Researcher: The target is Pal, the peptidoglycan-associated lipoprotein of Pseudomonas, possibly just one domain of it. The binder is an antibody Fv.

Target: TTIYYQYYSSYLKPEAKRALEVNSKDLKANGARVVLEGNTDERGTREYNMALGERRAKAVQRYLVLQGVSPAQLELVSYGKERPVATGHDEQSWAQNRRVELRK

Starting design: VH: QVQLQESGPGLVKPSETLSLTCAVSGYSISGGKEWGWIRQPPGKGLEWIGSISGSGITNYNPSLKSRVTISVDTSKNQFSLKLSSVTAADTAVYYCAGIDVRHFAIENWGQGTLVTVSS VL: QSVLTQPPSVSAAPGQKVTISCSGSSSLMIEGDISWYQQLPGTAPKLLIYDDNKRPSGIPDRFSGSKSGTSATLGITGLQTGDEADYYCGTDDENLIIVFGGGTKLEIK

A model of the two together, with the target as the first chain:
Amino acid sequence: TTIYYQYYSSYLKPEAKRALEVNSKDLKANGARVVLEGNTDERGTREYNMALGERRAKAVQRYLVLQGVSPAQLELVSYGKERPVATGHDEQSWAQNRRVELRK
Amino acid sequence: QVQLQESGPGLVKPSETLSLTCAVSGYSISGGKEWGWIRQPPGKGLEWIGSISGSGITNYNPSLKSRVTISVDTSKNQFSLKLSSVTAADTAVYYCAGIDVRHFAIENWGQGTLVTVSS
Amino acid sequence: QSVLTQPPSVSAAPGQKVTISCSGSSSLMIEGDISWYQQLPGTAPKLLIYDDNKRPSGIPDRFSGSKSGTSATLGITGLQTGDEADYYCGTDDENLIIVFGGGTKLEIK
Repeated sequence: TTIYYQYYSSYLKPEAKRALEVNSKDLKANGARVVLEGNTDERGTREYNMALGERRAKAVQRYLVLQGVSPAQLELVSYGKERPVATGHDEQSWAQNRRVELRK
Repeated sequence: QVQLQESGPGLVKPSETLSLTCAVSGYSISGGKEWGWIRQPPGKGLEWIGSISGSGITNYNPSLKSRVTISVDTSKNQFSLKLSSVTAADTAVYYCAGIDVRHFAIENWGQGTLVTVSS
Repeated sequence: QSVLTQPPSVSAAPGQKVTISCSGSSSLMIEGDISWYQQLPGTAPKLLIYDDNKRPSGIPDRFSGSKSGTSATLGITGLQTGDEADYYCGTDDENLIIVFGGGTKLEIK
């Protein structure tokens, strides 16, 4: 599952909250561990984007914990801008990169 | 170690623009931090004014948004505050701040500068 | 007006323990990280606690932070006269606006 963000934002959109609610039910039931991988688009410094990626992953973590997922099930990592899924230099590419991936 | 120092006029007339500059030393302003302004009226609590990233992204307190401009000057390693149309209610100690983006906590505070709005 | 609520003042004797509370909405308290700031008389604030319960380098472990539900607490043990100060909690909202509590004056009697 992938959670998408606006430019320089760590705010969870309503559709992201609904997706996380669904995922939380599964995680609570099966106890599986998941890695929350924070990512940004290319704009800005490497250091800033590492921090922003971490903040995005933390926002997902906090929402899952609010839904009852144990923190012990959640691992956070930030890739900043270093793991793009789209390589163009336009909004279409940047929007795909502003994301948190939930990886089992 | 990051150090922050406010500068600017201590006295501003009503209706004019309050203008302050924060000099950053020990850290590049275009690095990984966000840069902010907080104020504290005498004897009162802290009020967030707003922030700017090293790349120019701003976030302003909605109650002040129409009057606030925060800018960065990477060549001087400085950032600034302009608050337009000031009144006596804008009299306060103004602090510049260095903010950790990961926790959004204010790690570094300037020593503060009193700005008095008086005719 | 403050959307984070703190008691206006607390007092205790030297050597004792004190707690200072901070409460607010779910969006501020659970979705945000709580920080605490100490402002000694006539000085700028300084960061005591970030990320709900972590201390920056140089802050002694007699200062602690915790958060449960929509309430956060700053704990100070082994009170010293030099701890007399105003204490503020802070967090950010969904728009990255930092919000402070109204402050708590700690008096050492």

Where is the site?

Modeller: It spans a helical face, including Tyr48, Ala51, Arg55, Lys58 and Arg62, and loops at Tyr7–Leu12 and Arg43–Thr45. Numbering is sequential along each chain; binder residues carry VH or VL, and the rest are the target's. Every structure and effect here comes from prediction, with nothing measured.

Researcher: The first round combines VH G32A and H103Y with VL E31Q and L96G. VL Glu31 hydrogen-bonds to Arg62 through its backbone, while the other three only graze the target. Is binding lost?

Modeller: No, it's predicted to improve, and this becomes the current lead. VL Gln31 lies against Tyr11 and Leu12 and hydrogen-bonds to the Leu12 backbone, while VH Ala32 meets Glu47. A neutral amide may suit that loop, though the four changes share the credit.

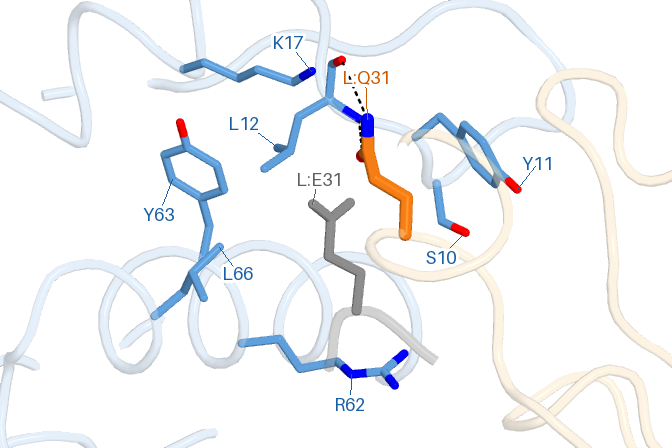
VL E31Q near Tyr11, Leu12 and Arg62, with the old side chain gray, the new one orange and target residues blue. Dashes in these pictures mark polar contacts in a single prediction; the text follows the consensus of the predictions, so the two can differ.

Researcher: VH Ser55 rests on Gly44, and VL Asp93 brushes Tyr11. Are VH S55E and VL D93Y likely to strengthen binding?

Modeller: No, they're probably neutral, so the lead stays. VH Glu55 reaches Tyr8, but VH Glu34 lets go of it, perhaps an even trade. VL Tyr93 finds no lasting partner.

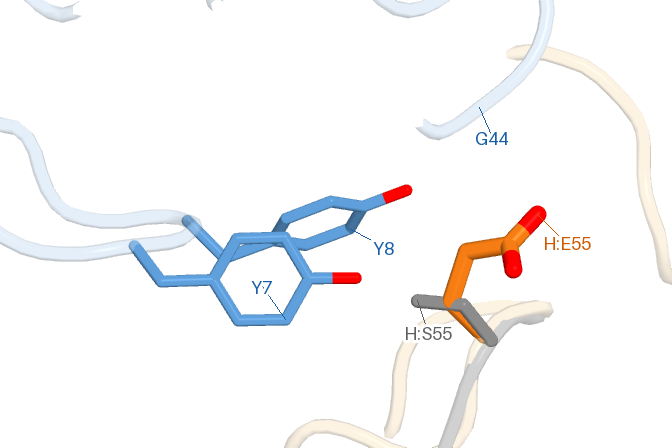
VH S55E beside Tyr7, Tyr8 and Gly44, with the old binder laid onto the new pose.

Researcher: VH Ser53 sits against Tyr48, and VH Phe104 against Arg55. Would VH S53A with F104M make a stronger or a weaker candidate?

Modeller: Stronger, it seems, and both are kept. Each retains its partner, so the contacts don't explain the gain. Alanine may suit the aromatic ring, or flexible methionine the arginine's long stem.

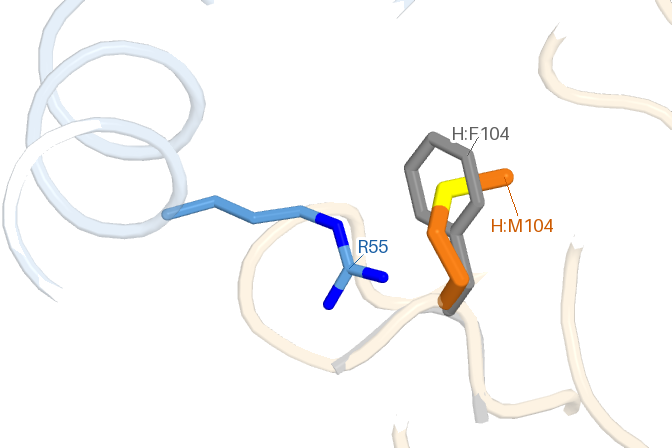
VH F104M beside Arg55.

Researcher: Next come VH A32P and VL G32K, E94D and N95V. VH Ala32 touches Glu47. VL Gly32 and Glu94 make backbone hydrogen bonds to Arg62 and Ser9 respectively, the latter also leaning on Tyr11, and VL Asn95 skims Tyr8. What happens to affinity?

Modeller: Predicted affinity drops sharply. VH Pro32 adds contact with Tyr48, but the shorter VL Asp94 hardly reaches Tyr11 and loses Ser9. VL Lys32 now lies on Tyr11, possibly displacing VL Gln31, which loses its bond to Leu12.

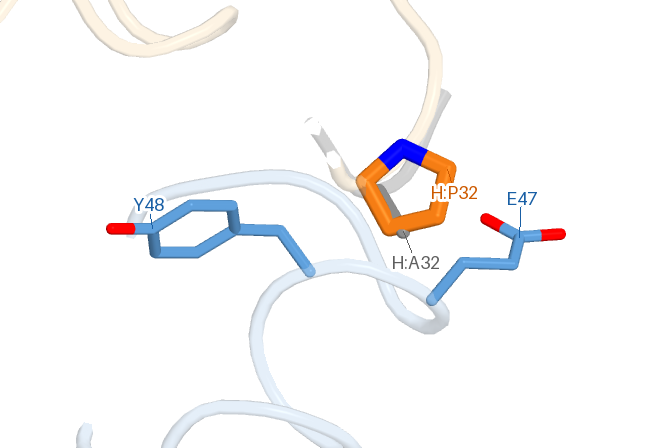
VH A32P beside Glu47 and Tyr48.

Researcher: VL Ser27 just brushes Tyr11. Is binding lost with VL S27V?

Modeller: No, it's predicted to be preserved, and the lead stands. Valine settles against Tyr11, while VL Asp52 loses a salt bridge to Arg62. Extra packing here seems to buy little.

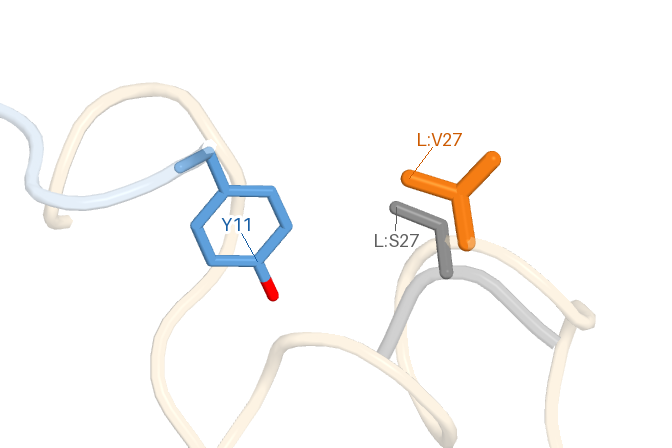
VL S27V beside Tyr11.

Researcher: VL Gly96 has only a faint contact with Tyr8. Is VL G96E likely to strengthen binding?

Modeller: No, it probably weakens it. Glutamate hydrogen-bonds to Ser10, but VL Glu94 loses Ser9, VL Gly32 loses Arg62 and VH Val101 loses Leu52. The new bonds may come at the cost of the surrounding fit.

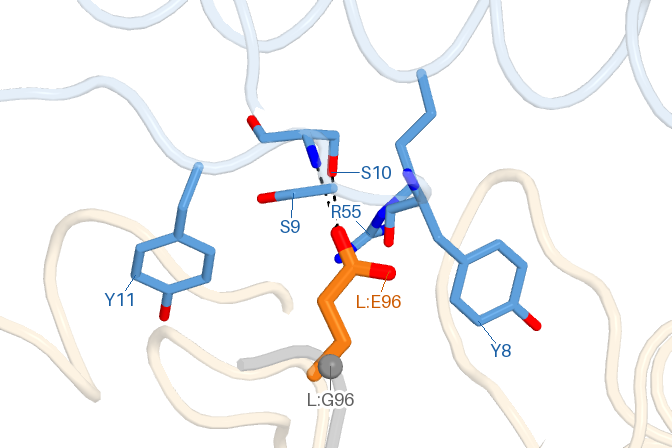
VL G96E near Tyr8, Ser9 and Ser10.

Researcher: Consider VH M104W with VL Q31D, D92F and N95I. VH Met104 lies on Arg55, VL Gln31 holds Tyr11 and Leu12, and VL Asn95 skims Tyr8. VL Asp92 pairs with Arg55 and bonds to Tyr11 through its backbone. Stronger or weaker?

Modeller: Much weaker, it seems. VH Trp104 stays on Arg55, and VL Asp31 trades Leu12 for a salt bridge to Lys17. VL Phe92 and Ile95 make no stable contact. A loosened grip on the Tyr11 loop could be responsible.

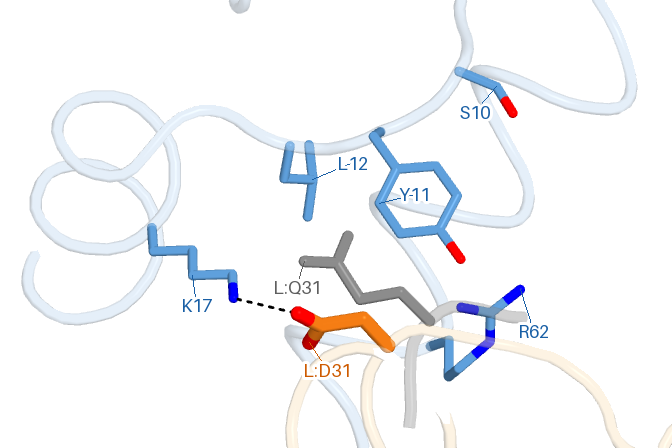
VL Q31D near Tyr11, Leu12 and Lys17.

Researcher: What do VH A32D and Y103S with VL Q31L and D92Y do to affinity? VH Ala32 touches Glu47, VH Tyr103 grazes Glu54, Arg55 and Lys58, and VL Gln31 and Asp92 hold the Tyr11 loop, the latter also pairing with Arg55.

Modeller: They lower it greatly in the prediction, and the binder shifts. Both VL positions lose their bonds to that loop, and VH Ser103 loses touch. VH Asp32 puts an acid against Glu47, which may add repulsion.

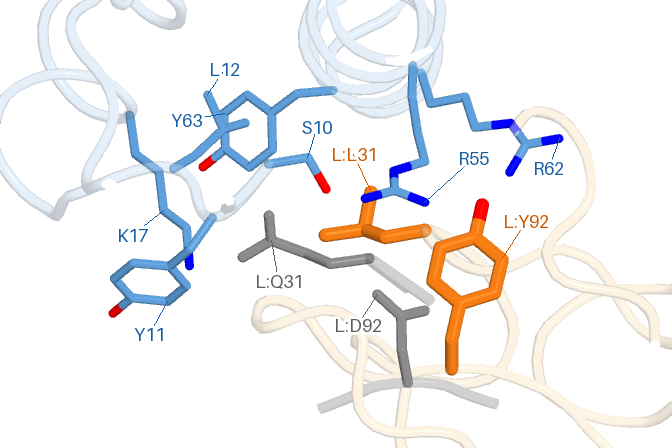
VL Q31L and D92Y near Tyr11, Leu12, Arg55 and Arg62.

Researcher: Now VH V101S and R102K with VL L28Y and E94Q. VH Val101 covers Tyr48, Ala51 and Leu52, and VH Arg102 contacts Ala51, Glu54 and Arg55. VL Leu28 brushes Tyr11, and VL Glu94 holds Ser9 and Tyr11. Is binding lost?

Modeller: No, it's expected to hold, leaving the lead unchanged. VH Ser101 keeps only Tyr48, and VL Tyr28 makes no lasting contact. However, VH Lys102 forms a salt bridge with Glu54, and VL Gln94 adds backbone bonds to Ser10 and Tyr11. Gains and losses may cancel.

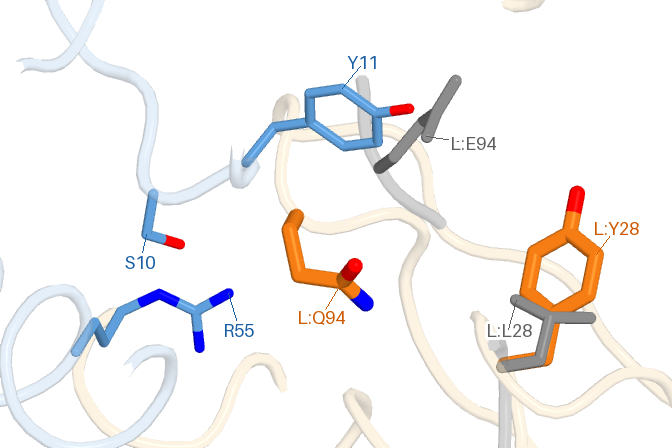
VL E94Q and L28Y near Ser10 and Tyr11, with the old binder laid onto the new pose.

Researcher: Is VH V101Y with VL L28W, D51Y and D92N likely to strengthen binding? Besides VH Val101 on the helix and VL Leu28 near Tyr11, this replaces VL Asp51, paired with Lys58 and Arg62, and VL Asp92, paired with Arg55.

Modeller: No, it probably weakens it severely. No reliable binding arrangement emerges, so there are no contacts to interpret. Adding three bulky rings while removing two acids may be too disruptive.

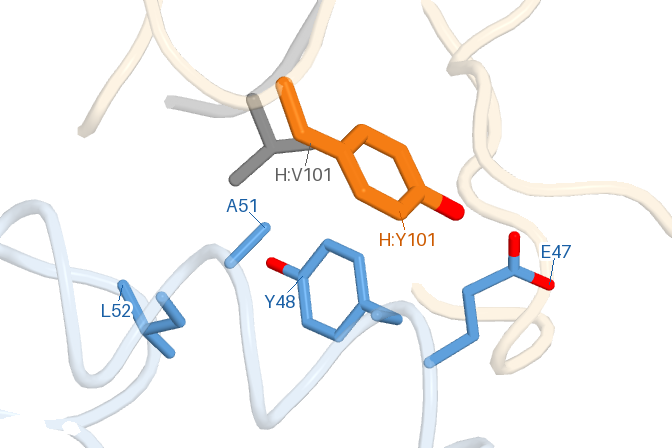
VH V101Y near Tyr48, Ala51 and Leu52.

Researcher: Take VH V101E alone, replacing the valine on Tyr48, Ala51 and Leu52. Stronger or weaker?

Modeller: Far weaker, it seems. Glutamate keeps only Tyr48, and VH Glu34 loses its hydrogen bond to that tyrosine. Serine gave up the same packing in a variant that held steady, so the likelier problem is a longer, charged side chain on this nonpolar patch.

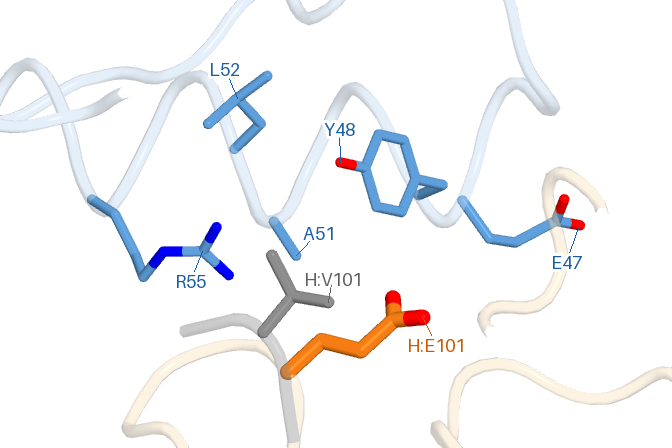
VH V101E near Tyr48, Ala51 and Leu52.

Researcher: VL Asp33 forms salt bridges with Arg55, Lys58 and Arg62. What does VL D33T do to affinity?

Modeller: It raises predicted affinity, giving a new lead. Threonine only grazes Arg55 and Arg62, and VL Asp51 and Asp52 also lose their bridges to Arg62. The contacts don't account for this. Perhaps the clustered acids cost more in lost hydration than their pairings repay.

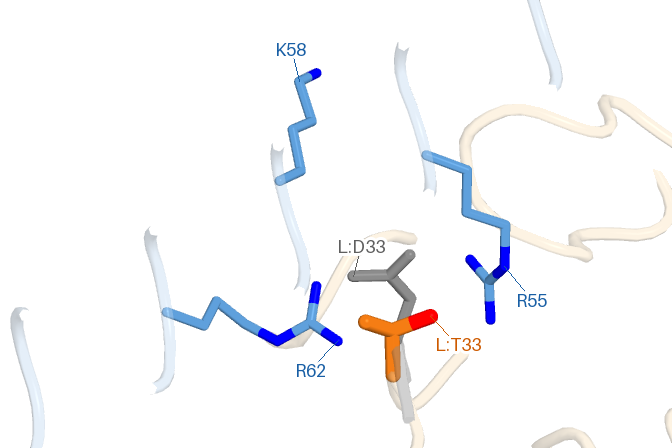
VL D33T near Arg55, Lys58 and Arg62.

Researcher: VH Glu34 hydrogen-bonds to Tyr48, while VH Asp100 has no stable target contact. Is binding lost with VH E34D and D100S?

Modeller: No, a gain is predicted, and both join the lead. VH Asp34 keeps the bond and also presses against Tyr48. VH Arg102 pairs with Glu54 and VL Thr33 settles on Arg62, although VL Asp92 loses its bridge to Arg55. VH Ser100 stays off the target, so any effect it has is probably indirect.

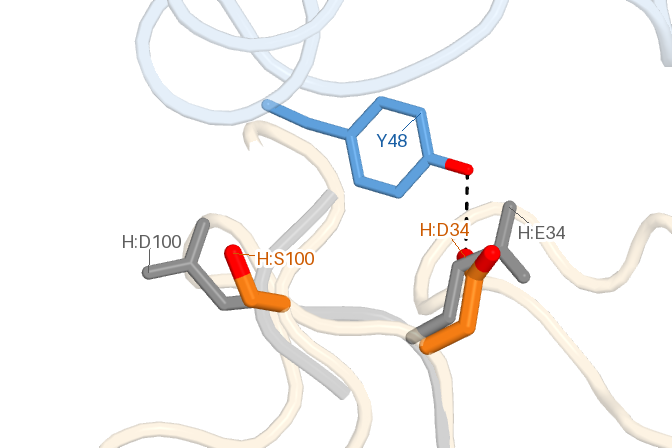
VH E34D and D100S, with Tyr48.

Researcher: VH Tyr27 lightly touches Glu47, and VH Ser55 now only skims Tyr7 and Gly44. Are VH Y27S and S55K likely to strengthen binding?

Modeller: No, they probably weaken it greatly. Neither new residue holds the target, and VH Ser30 loses its backbone bond to Thr45. The tyrosine may support its own loop, or lysine may fit poorly where glutamate was tolerated.

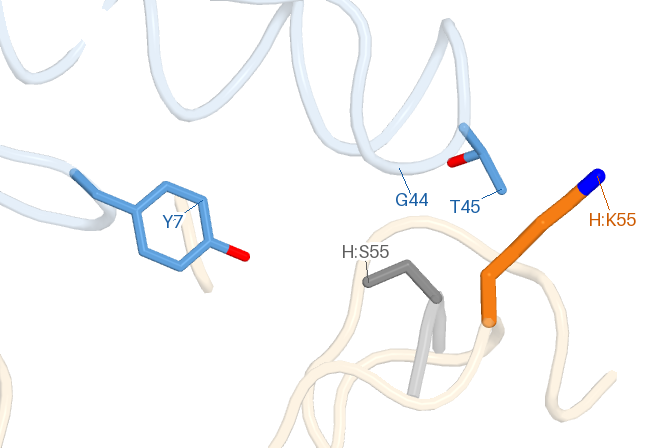
VH S55K near Tyr7, Gly44 and Thr45.

Researcher: VH Val101 now adds a backbone bond to Arg55 to its helix packing, and VL Asn95 still skims Tyr8. Would VH V101L with VL N95T be stronger or weaker?

Modeller: Much weaker, it seems. Leucine covers the same patch but loses that bond, VL Thr95 loses touch, and VL Thr33 leaves Arg62. Leucine may be too large, though every variant replacing VL Asn95 has also fared badly.

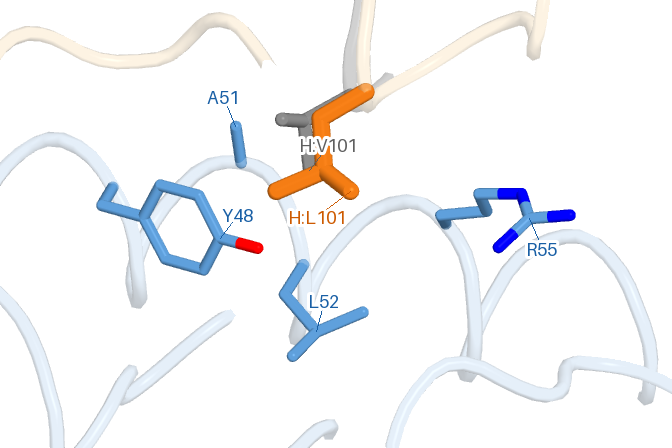
VH V101L near Tyr48, Ala51, Leu52 and Arg55.

Researcher: VH Ile57 lies against Tyr7, Tyr8 and Arg43, and the VH Thr58 backbone bonds to Tyr8. What do VH I57H and T58Y do to affinity?

Modeller: They lower it, by prediction. Histidine keeps both tyrosines and gains a backbone bond to Tyr7 but loses Arg43, while VH Tyr58 makes no stable contact. VH Asp34 shifts its packing from Tyr48 to Tyr8, suggesting a less favorable fit.

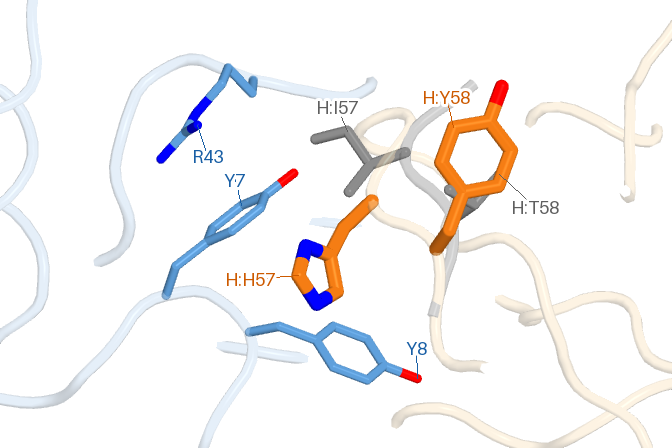
VH I57H and T58Y near Tyr7, Tyr8 and Arg43.

Researcher: Is binding lost with VH Y27E and N59T plus VL Q31W and G32A? VH Tyr27 grazes Glu47, VH Asn59 rests on Tyr8, VL Gln31 holds Tyr11 and Leu12, and VL Gly32 brushes Tyr11.

Modeller: Yes, predicted binding declines steeply. The binder moves, none of the four keeps a stable contact, and VL Asp92 and Glu94 lose their backbone bonds to Tyr11 and Ser9. Tryptophan may crowd that loop, but its effect isn't isolated.

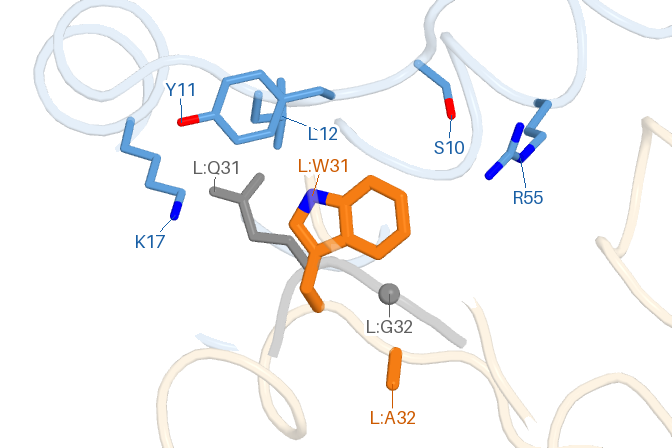
VL Q31W and G32A near Ser10, Tyr11 and Leu12.

Researcher: Which design is best overall?

Modeller: The lead carrying VH G32A, E34D, S53A, D100S, H103Y and F104M with VL E31Q, D33T and L96G. It is predicted to bind far better than the start, with a confidently modelled interface.

Final design: VH: QVQLQESGPGLVKPSETLSLTCAVSGYSISGAKDWGWIRQPPGKGLEWIGSIAGSGITNYNPSLKSRVTISVDTSKNQFSLKLSSVTAADTAVYYCAGISVRYMAIENWGQGTLVTVSS VL: QSVLTQPPSVSAAPGQKVTISCSGSSSLMIQGTISWYQQLPGTAPKLLIYDDNKRPSGIPDRFSGSKSGTSATLGITGLQTGDEADYYCGTDDENGIIVFGGGTKLEIK

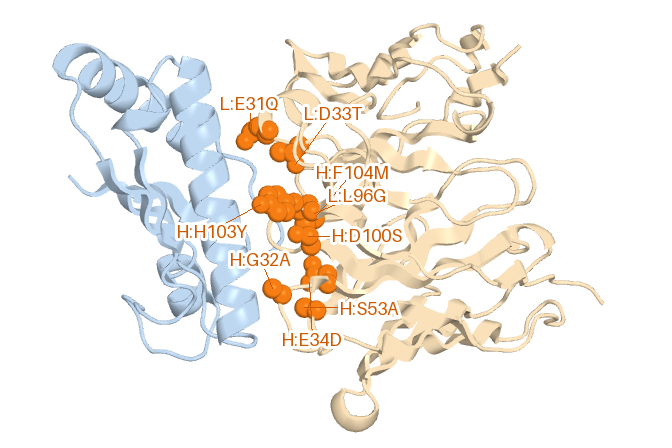
The final complex, with the target pale blue, the binder pale orange and side chains that differ from the start as orange spheres.

Researcher: What does this target want from a binder?

Modeller: On the helical face, the predictions favor a compact, uncharged residue at VH 101, with valine covering Tyr48, Ala51 and Leu52. Around it, the best design has VH Asp34 and Ala53 on Tyr48, VH Ala32 on Glu47, a positive VH 102 facing Glu54, and VH Met104 along Arg55.

At the loops, they favor VH Ile57 on Tyr7 and Tyr8, the amide of VL Gln31 bonding to Leu12, and backbone bonds from VL Asp92 and Glu94. The basic patch needn't be matched charge for charge: VL Asp51 pairs with Lys58, but threonine is preferred to aspartate at VL 33.

They disfavor glutamate at VH 101 or VL 96. Larger residues at VH 101 and replacements of VH Tyr27 or VL Gln31, Asp92 or Asn95 also look risky, though that evidence comes from combined changes.